Student: The target is a DXP reductoisomerase C-terminal domain-containing protein from an unclassified Synechococcus.

Target sequence: MGLAAAGRQGGTMPAVLNAANEQTVDLFLEEHIHFLDIPRLIERTCDQHRQDWRGAPDLELVLQVDGWARQRVGELQVGPSTDSSAHPL

Starting nanobody, numbered sequentially along the chain: QVQLQESGGGLVQAGGSLRLSCKASGITVSNYLMTWYRQAPGKERELVALILTAGSTFTVDSVKGRFTISRDNVQNTVYLEMNNLKPEDTAVYYCNAWHYRTGADYWGQGTQVTVSS

Co-folded model of the target and the binder:
Amino acid sequence: MGLAAAGRQGGTMPAVLNAANEQTVDLFLEEHIHFLDIPRLIERTCDQHRQDWRGAPDLELVLQVDGWARQRVGELQVGPSTDSSAHPL
Amino acid sequence: QVQLQESGGGLVQAGGSLRLSCKASGITVSNYLMTWYRQAPGKERELVALILTAGSTFTVDSVKGRFTISRDNVQNTVYLEMNNLKPEDTAVYYCNAWHYRTGADYWGQGTQVTVSS
């Protein structure tokens, strides 16, 4: 998984992790995803942030990556078809 | 050597449009977090828009719907398309490139945008 490692990375990653966690829990409670989708979507969201990570971010950047993470979770749960053969587990 | 060269600034009447360009050399823009900042006289530098390595874009609320950031990977250039300009958009606009792995932090020299009322 790697969620604990993502939280310890610092920079913009804690904001992405927190936002993805809140959004996936909301989607689970709204019955849009299954319980086991929560860690999977968080991990995918954090992985997709890795190449955009920045140390010592100002507040505005933190707000933007927070918004991105929430939107990205939503996109990943409904998904483009590129992951259709891998099927969510 | 790495260079970011901004262009496209100038004087424009309120309601007008400008397109800023940030042409990069020595790096590939799609591998960097590319950001536009601006700094008005007497104010702190502020983030305006960013484009992620995968292509997702964001703009701050004060310019949402009016400014669009984009990237042309063939020309290795990032753009800021500014429409319906207002006097409060008057600032020096800077292009920034950040690399997540190396911490490389490159800045252009800035281009002046002046919006007259």

Tutor: Nothing here is measured in a lab: structures are predicted, and each effect is judged by a computed score.

Student: What does Tyr100→Leu do in the binder's CDR3?

Tutor: It makes the design far inferior by the score. Tyr100 rests against the target's Arg50, Gln51 and Trp53, and with leucine the binder can't be placed reliably. Leucine is hydrophobic, but may lack the flat face that suits an arginine and a tryptophan.

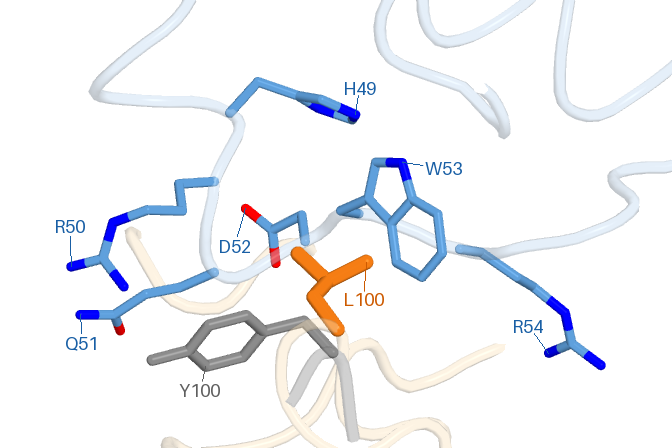
Tyr100→Leu overlaid on the earlier pose, with the old side chain gray, the new one orange and target residues, including Arg50, Gln51 and Trp53, blue. The close-ups each come from a single predicted structure, whose polar contacts are dashed; the text counts only contacts that most of the models share.

Student: And with a CDR2 change added, as Ser56→Thr + Tyr100→Leu?

Tutor: That is also far inferior to the start. The binder's Ser56 only grazes target Trp68, and the variant's position is too uncertain to say what threonine does. Leucine alone already causes a large loss, so we learn little about position 56.

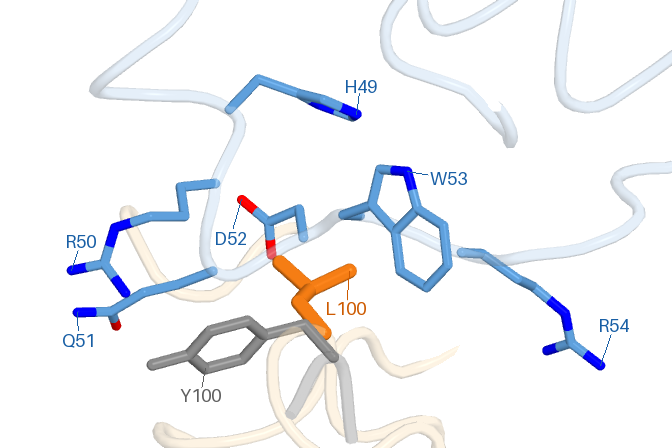
Tyr100→Leu from the paired variant, overlaid on the earlier pose beside target residues His49 to Arg54.

Student: What about a small polar residue, Tyr100→Ser?

Tutor: By the score it is far inferior to the start, and no dependable complex emerges. Serine keeps a hydroxyl, but is probably too short to cover the surface that the ring does.

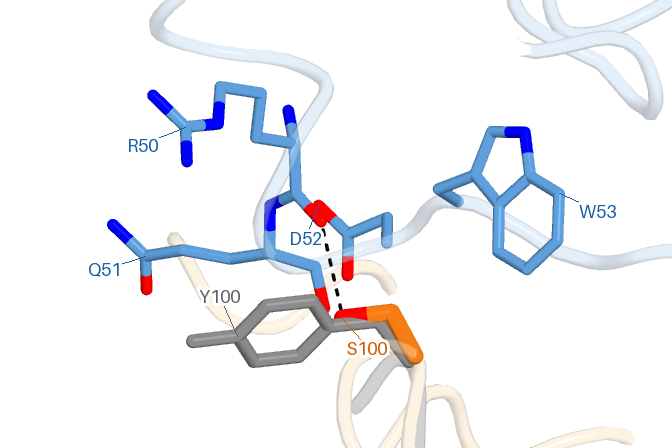
Tyr100→Ser beside target Arg50, Gln51, Asp52 and Trp53.

Student: How does Thr53→Tyr + Tyr100→Ala fare?

Tutor: It comes out far inferior to the start, with no clear binding arrangement. The binder's Thr53, in CDR2, lies against target Gln51 and Asp52, and hydrogen-bonds to Asp52 through both backbone and side chain. Tyrosine may crowd that spot while alanine removes the ring at 100, but the effects can't be separated here.

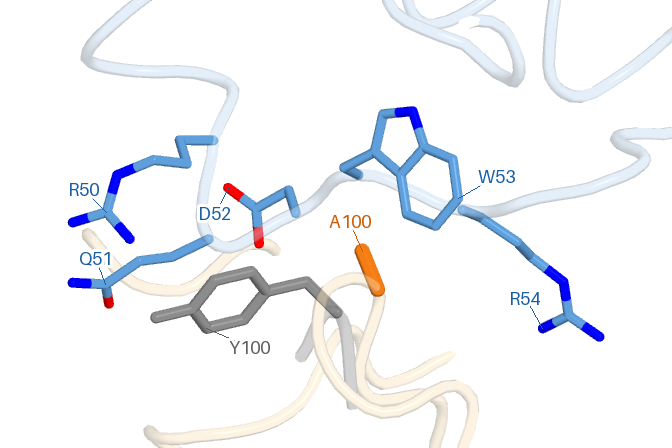
Tyr100→Ala overlaid on the earlier pose, with target residues Arg50 to Arg54.

Student: What happens with Thr53→Trp + Phe58→Ile, both in CDR2?

Tutor: The start is far superior by the score, and the variant's placement is uncertain. Tryptophan removes the small hydroxyl group beside target Asp52, and isoleucine removes the ring that leans on target Trp68. Either loss, or the added bulk at 53, could be responsible.

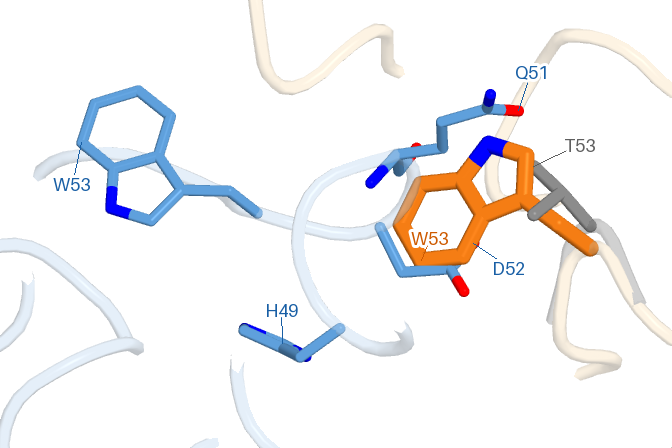
Thr53→Trp overlaid on the earlier pose, near target His49, Gln51, Asp52 and Trp53.

Student: And Thr53→Val, which keeps about the same size?

Tutor: Far inferior to the start, again without a trustworthy complex. Valine essentially swaps threonine's hydroxyl for a methyl. That suggests the side-chain hydrogen bond to target Asp52 matters, and that matching the shape is not enough.

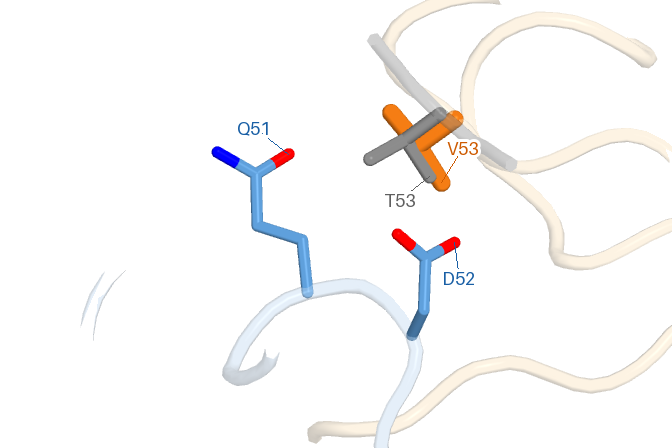
Thr53→Val next to target Gln51 and Asp52.

Student: What does Tyr100→Gln give?

Tutor: A variant far inferior to the start, which remains the running best. Glutamine has more reach than serine and can hydrogen-bond, yet the prediction doesn't settle on a position for the binder. Leucine, serine and glutamine each fall short alone, so the common factor seems to be the missing aromatic ring against target Arg50, Gln51 and Trp53.

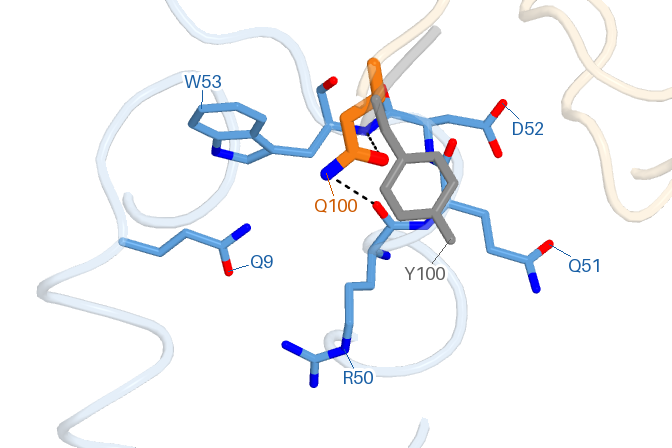
Tyr100→Gln with target Gln9 and residues Arg50 to Trp53.

Student: How about Ser56→Lys in CDR2?

Tutor: This one is superior by the score and becomes the running best. Where serine just brushes target Trp68, lysine hydrogen-bonds to Gln71 on the same helix, presumably thanks to its length. Elsewhere, the binder's framework Tyr37 gains a hydrogen bond to target Asp58, which may contribute.

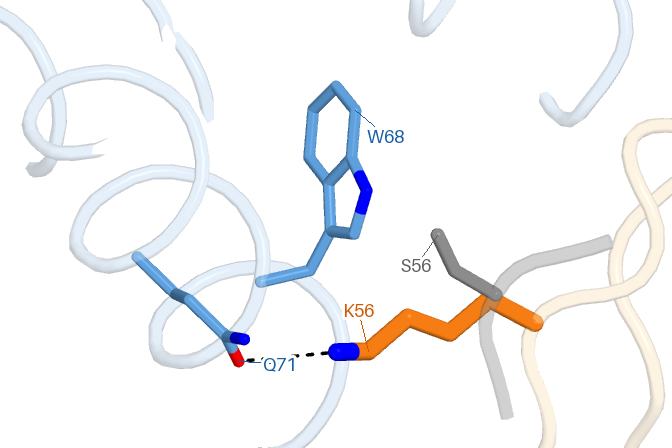
Ser56→Lys beside target Trp68 and Gln71.

Student: On top of Lys56, what does Asn31→Thr + Trp98→Tyr do?

Tutor: The pair is superior to the running best, and both changes carry forward. In CDR3, Trp98 contacts target Trp53, Arg54 and Gly55 and hydrogen-bonds to the Trp53 backbone. Tyrosine still lies against Trp53 and Arg54, but bonds to the Gly55 backbone instead. The binder's Phe58 also loses a contact with target Gln64.

Position 31, in CDR1, has no lasting target contact before or after. Tyrosine is therefore the likelier cause, though neither change is tested alone.

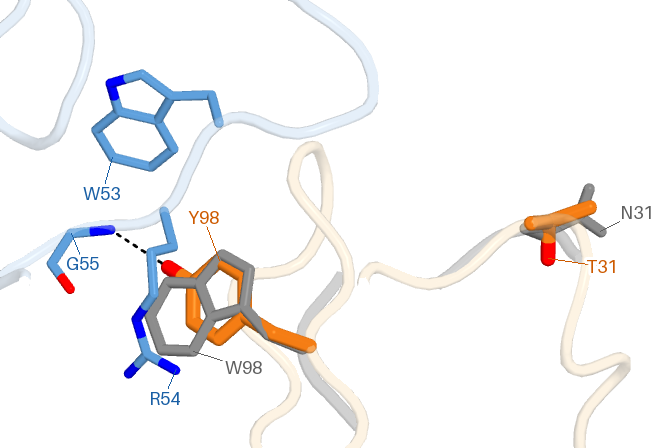
Asn31→Thr + Trp98→Tyr, with target Trp53, Arg54 and Gly55.

Student: What about Asp105→Glu in CDR3?

Tutor: It is inferior by the score, so aspartate stays. Both acids form a salt bridge with target Arg54, but with glutamate the binder's Asn96 loses its hydrogen bond to that arginine. The extra methylene may disturb the local geometry even though the charges still pair.

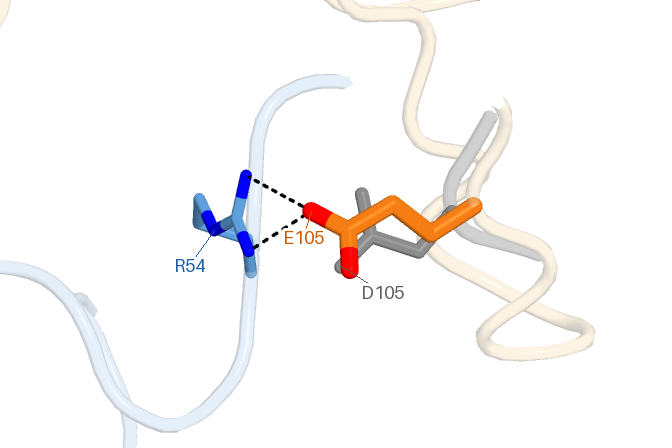
Asp105→Glu next to target Arg54.

Student: And Asn96→Ser + Tyr98→His, in the same loop?

Tutor: That variant is far inferior to the running best, and its interface can't be modelled with confidence. Serine may be too short for Asn96's bond to target Arg54. Histidine is aromatic, but smaller than tyrosine and perhaps unable to reach the target's Gly55 backbone. We can't tell which change costs more.

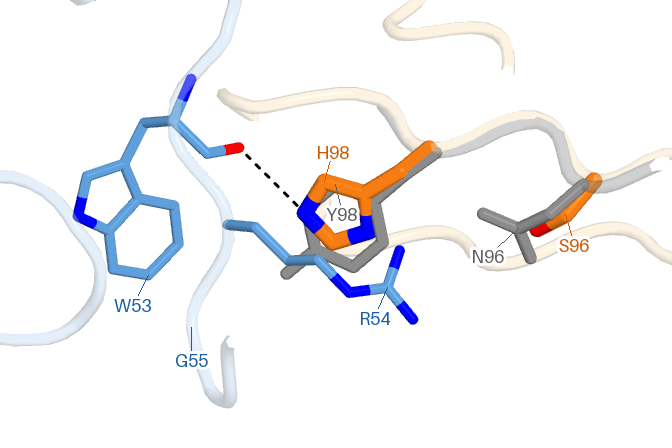
Asn96→Ser + Tyr98→His beside target Trp53, Arg54 and Gly55.

Student: What happens with Phe58→Arg in CDR2?

Tutor: Arginine is superior by the score and joins the running best. Phenylalanine contacts only target Trp68. Arginine lies along Gln64, Gly67 and Trp68 of that helix, and hydrogen-bonds to Gln71 and to both the side chain and backbone of Gln64. It seems to preserve the packing while adding donors that suit the glutamines.

Meanwhile the binder's Lys56 gains a salt bridge with target Glu75, and binder Leu33 loses its packing against target Arg54.

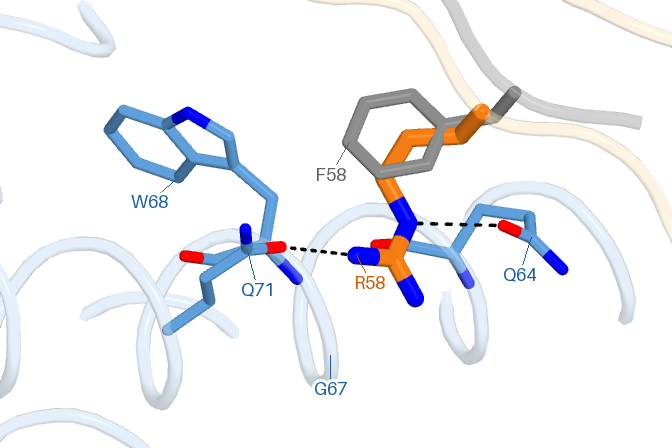
Phe58→Arg with target Gln64, Gly67, Trp68 and Gln71.

Student: With Arg58 in place, how does Tyr98→Gln do?

Tutor: By the score, it is far inferior. Glutamine touches and hydrogen-bonds to target Arg54, but gives up tyrosine's contact with Trp53 and its bond to the Gly55 backbone. The binder shifts, and its Arg58 loses the bond to target Gln71. The ring may thus help hold the whole nanobody in position.

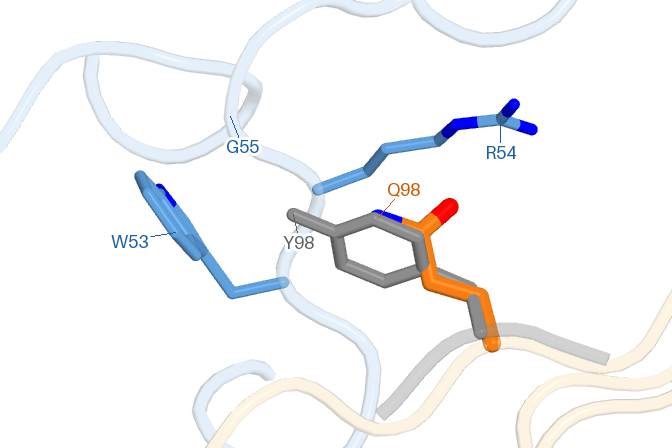
Tyr98→Gln near target Trp53, Arg54 and Gly55.

Student: What does Leu50→Tyr do in CDR2?

Tutor: It leaves the design far inferior to the running best. Leu50 sits against target Gln64, and with tyrosine no convincing complex is predicted. There may be too little room for a ring beside that helix.

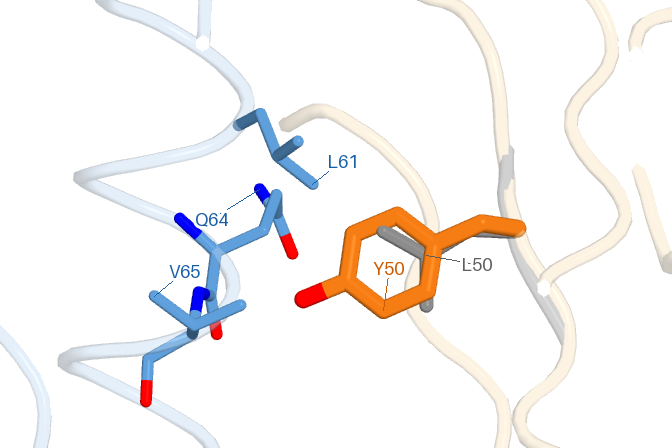
Leu50→Tyr overlaid on the earlier pose, with target Leu61, Gln64 and Val65.

Student: And Asn96→Phe in CDR3?

Tutor: The running best is far superior, and the variant has no reliable placement. By now Asn96 only skims target Arg54, so losing that contact hardly explains the drop. A bulky nonpolar ring might instead intrude where the arginine meets the binder's Tyr98 and Asp105.

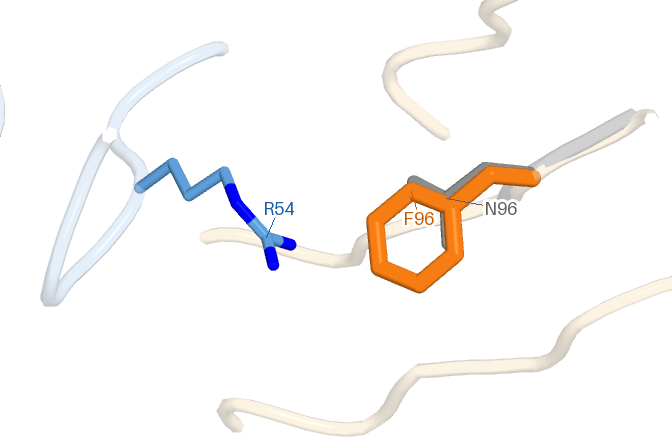
Asn96→Phe overlaid on the earlier pose beside target Arg54.

Student: What about Leu33→Asn in CDR1?

Tutor: It is far inferior by the score, and the binding arrangement becomes uncertain. Leu33 has only marginal contact with target Asp52 and Arg54, which doesn't account for so large an effect. Perhaps its hydrophobic side chain supports the neighbouring binder loops.

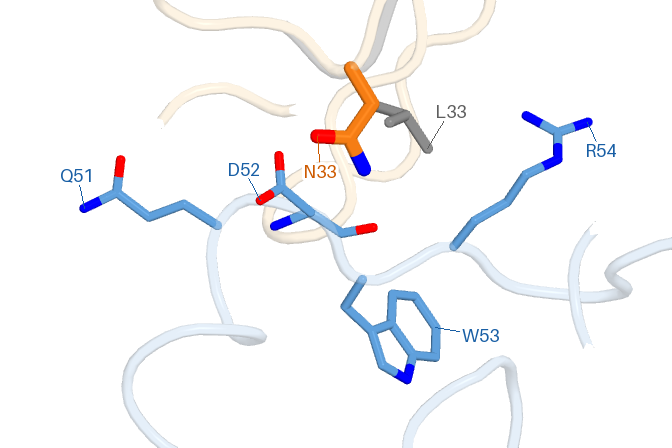
Leu33→Asn overlaid on the earlier pose, with target residues Gln51 to Arg54.

Student: Which design is best overall?

Tutor: The one carrying Asn31→Thr + Ser56→Lys + Phe58→Arg + Trp98→Tyr. It is far superior to the start by the score, and its interface is predicted with confidence.

Its sequence is: QVQLQESGGGLVQAGGSLRLSCKASGITVSTYLMTWYRQAPGKERELVALILTAGKTRTVDSVKGRFTISRDNVQNTVYLEMNNLKPEDTAVYYCNAYHYRTGADYWGQGTQVTVSS

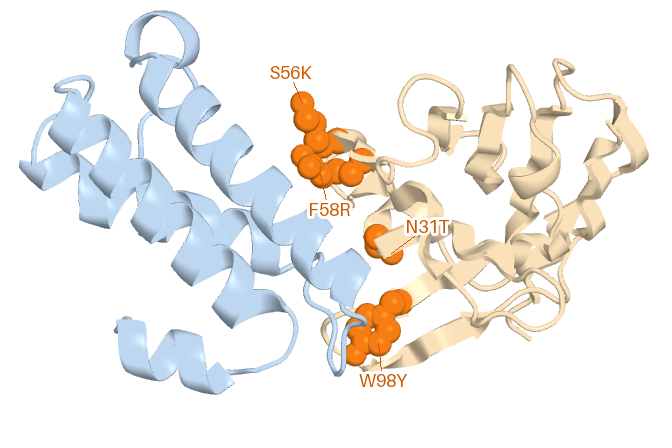
The whole final complex, with the target pale blue, the binder pale orange and side chains that differ from the start as orange spheres.

Student: So what does this target want from a binder?

Tutor: Along the target's stretch from Arg50 to Gly55, the predictions favor aromatic rings and closely fitted polar groups. That means tyrosines at binder positions 98 and 100, both against target Trp53, threonine at binder position 53 to hydrogen-bond with target Asp52, and aspartate rather than glutamate at 105 to pair with target Arg54.

Along the target helix from Gln64 to Glu75, they favor long, positively charged binder residues: Arg58 for packing and hydrogen bonds, and Lys56 for a salt bridge. The framework adds Tyr37 at target Asp58, and Leu47 and Val60 around target Glu60, though no variant tests these.

They also favor keeping the binder's Leu33, Leu50 and Asn96. The changes to avoid, by these predictions, are removing the ring at 98 or 100, replacing Thr53, putting a bulky ring at 50 or 96, and trading Leu33 for a polar residue such as asparagine.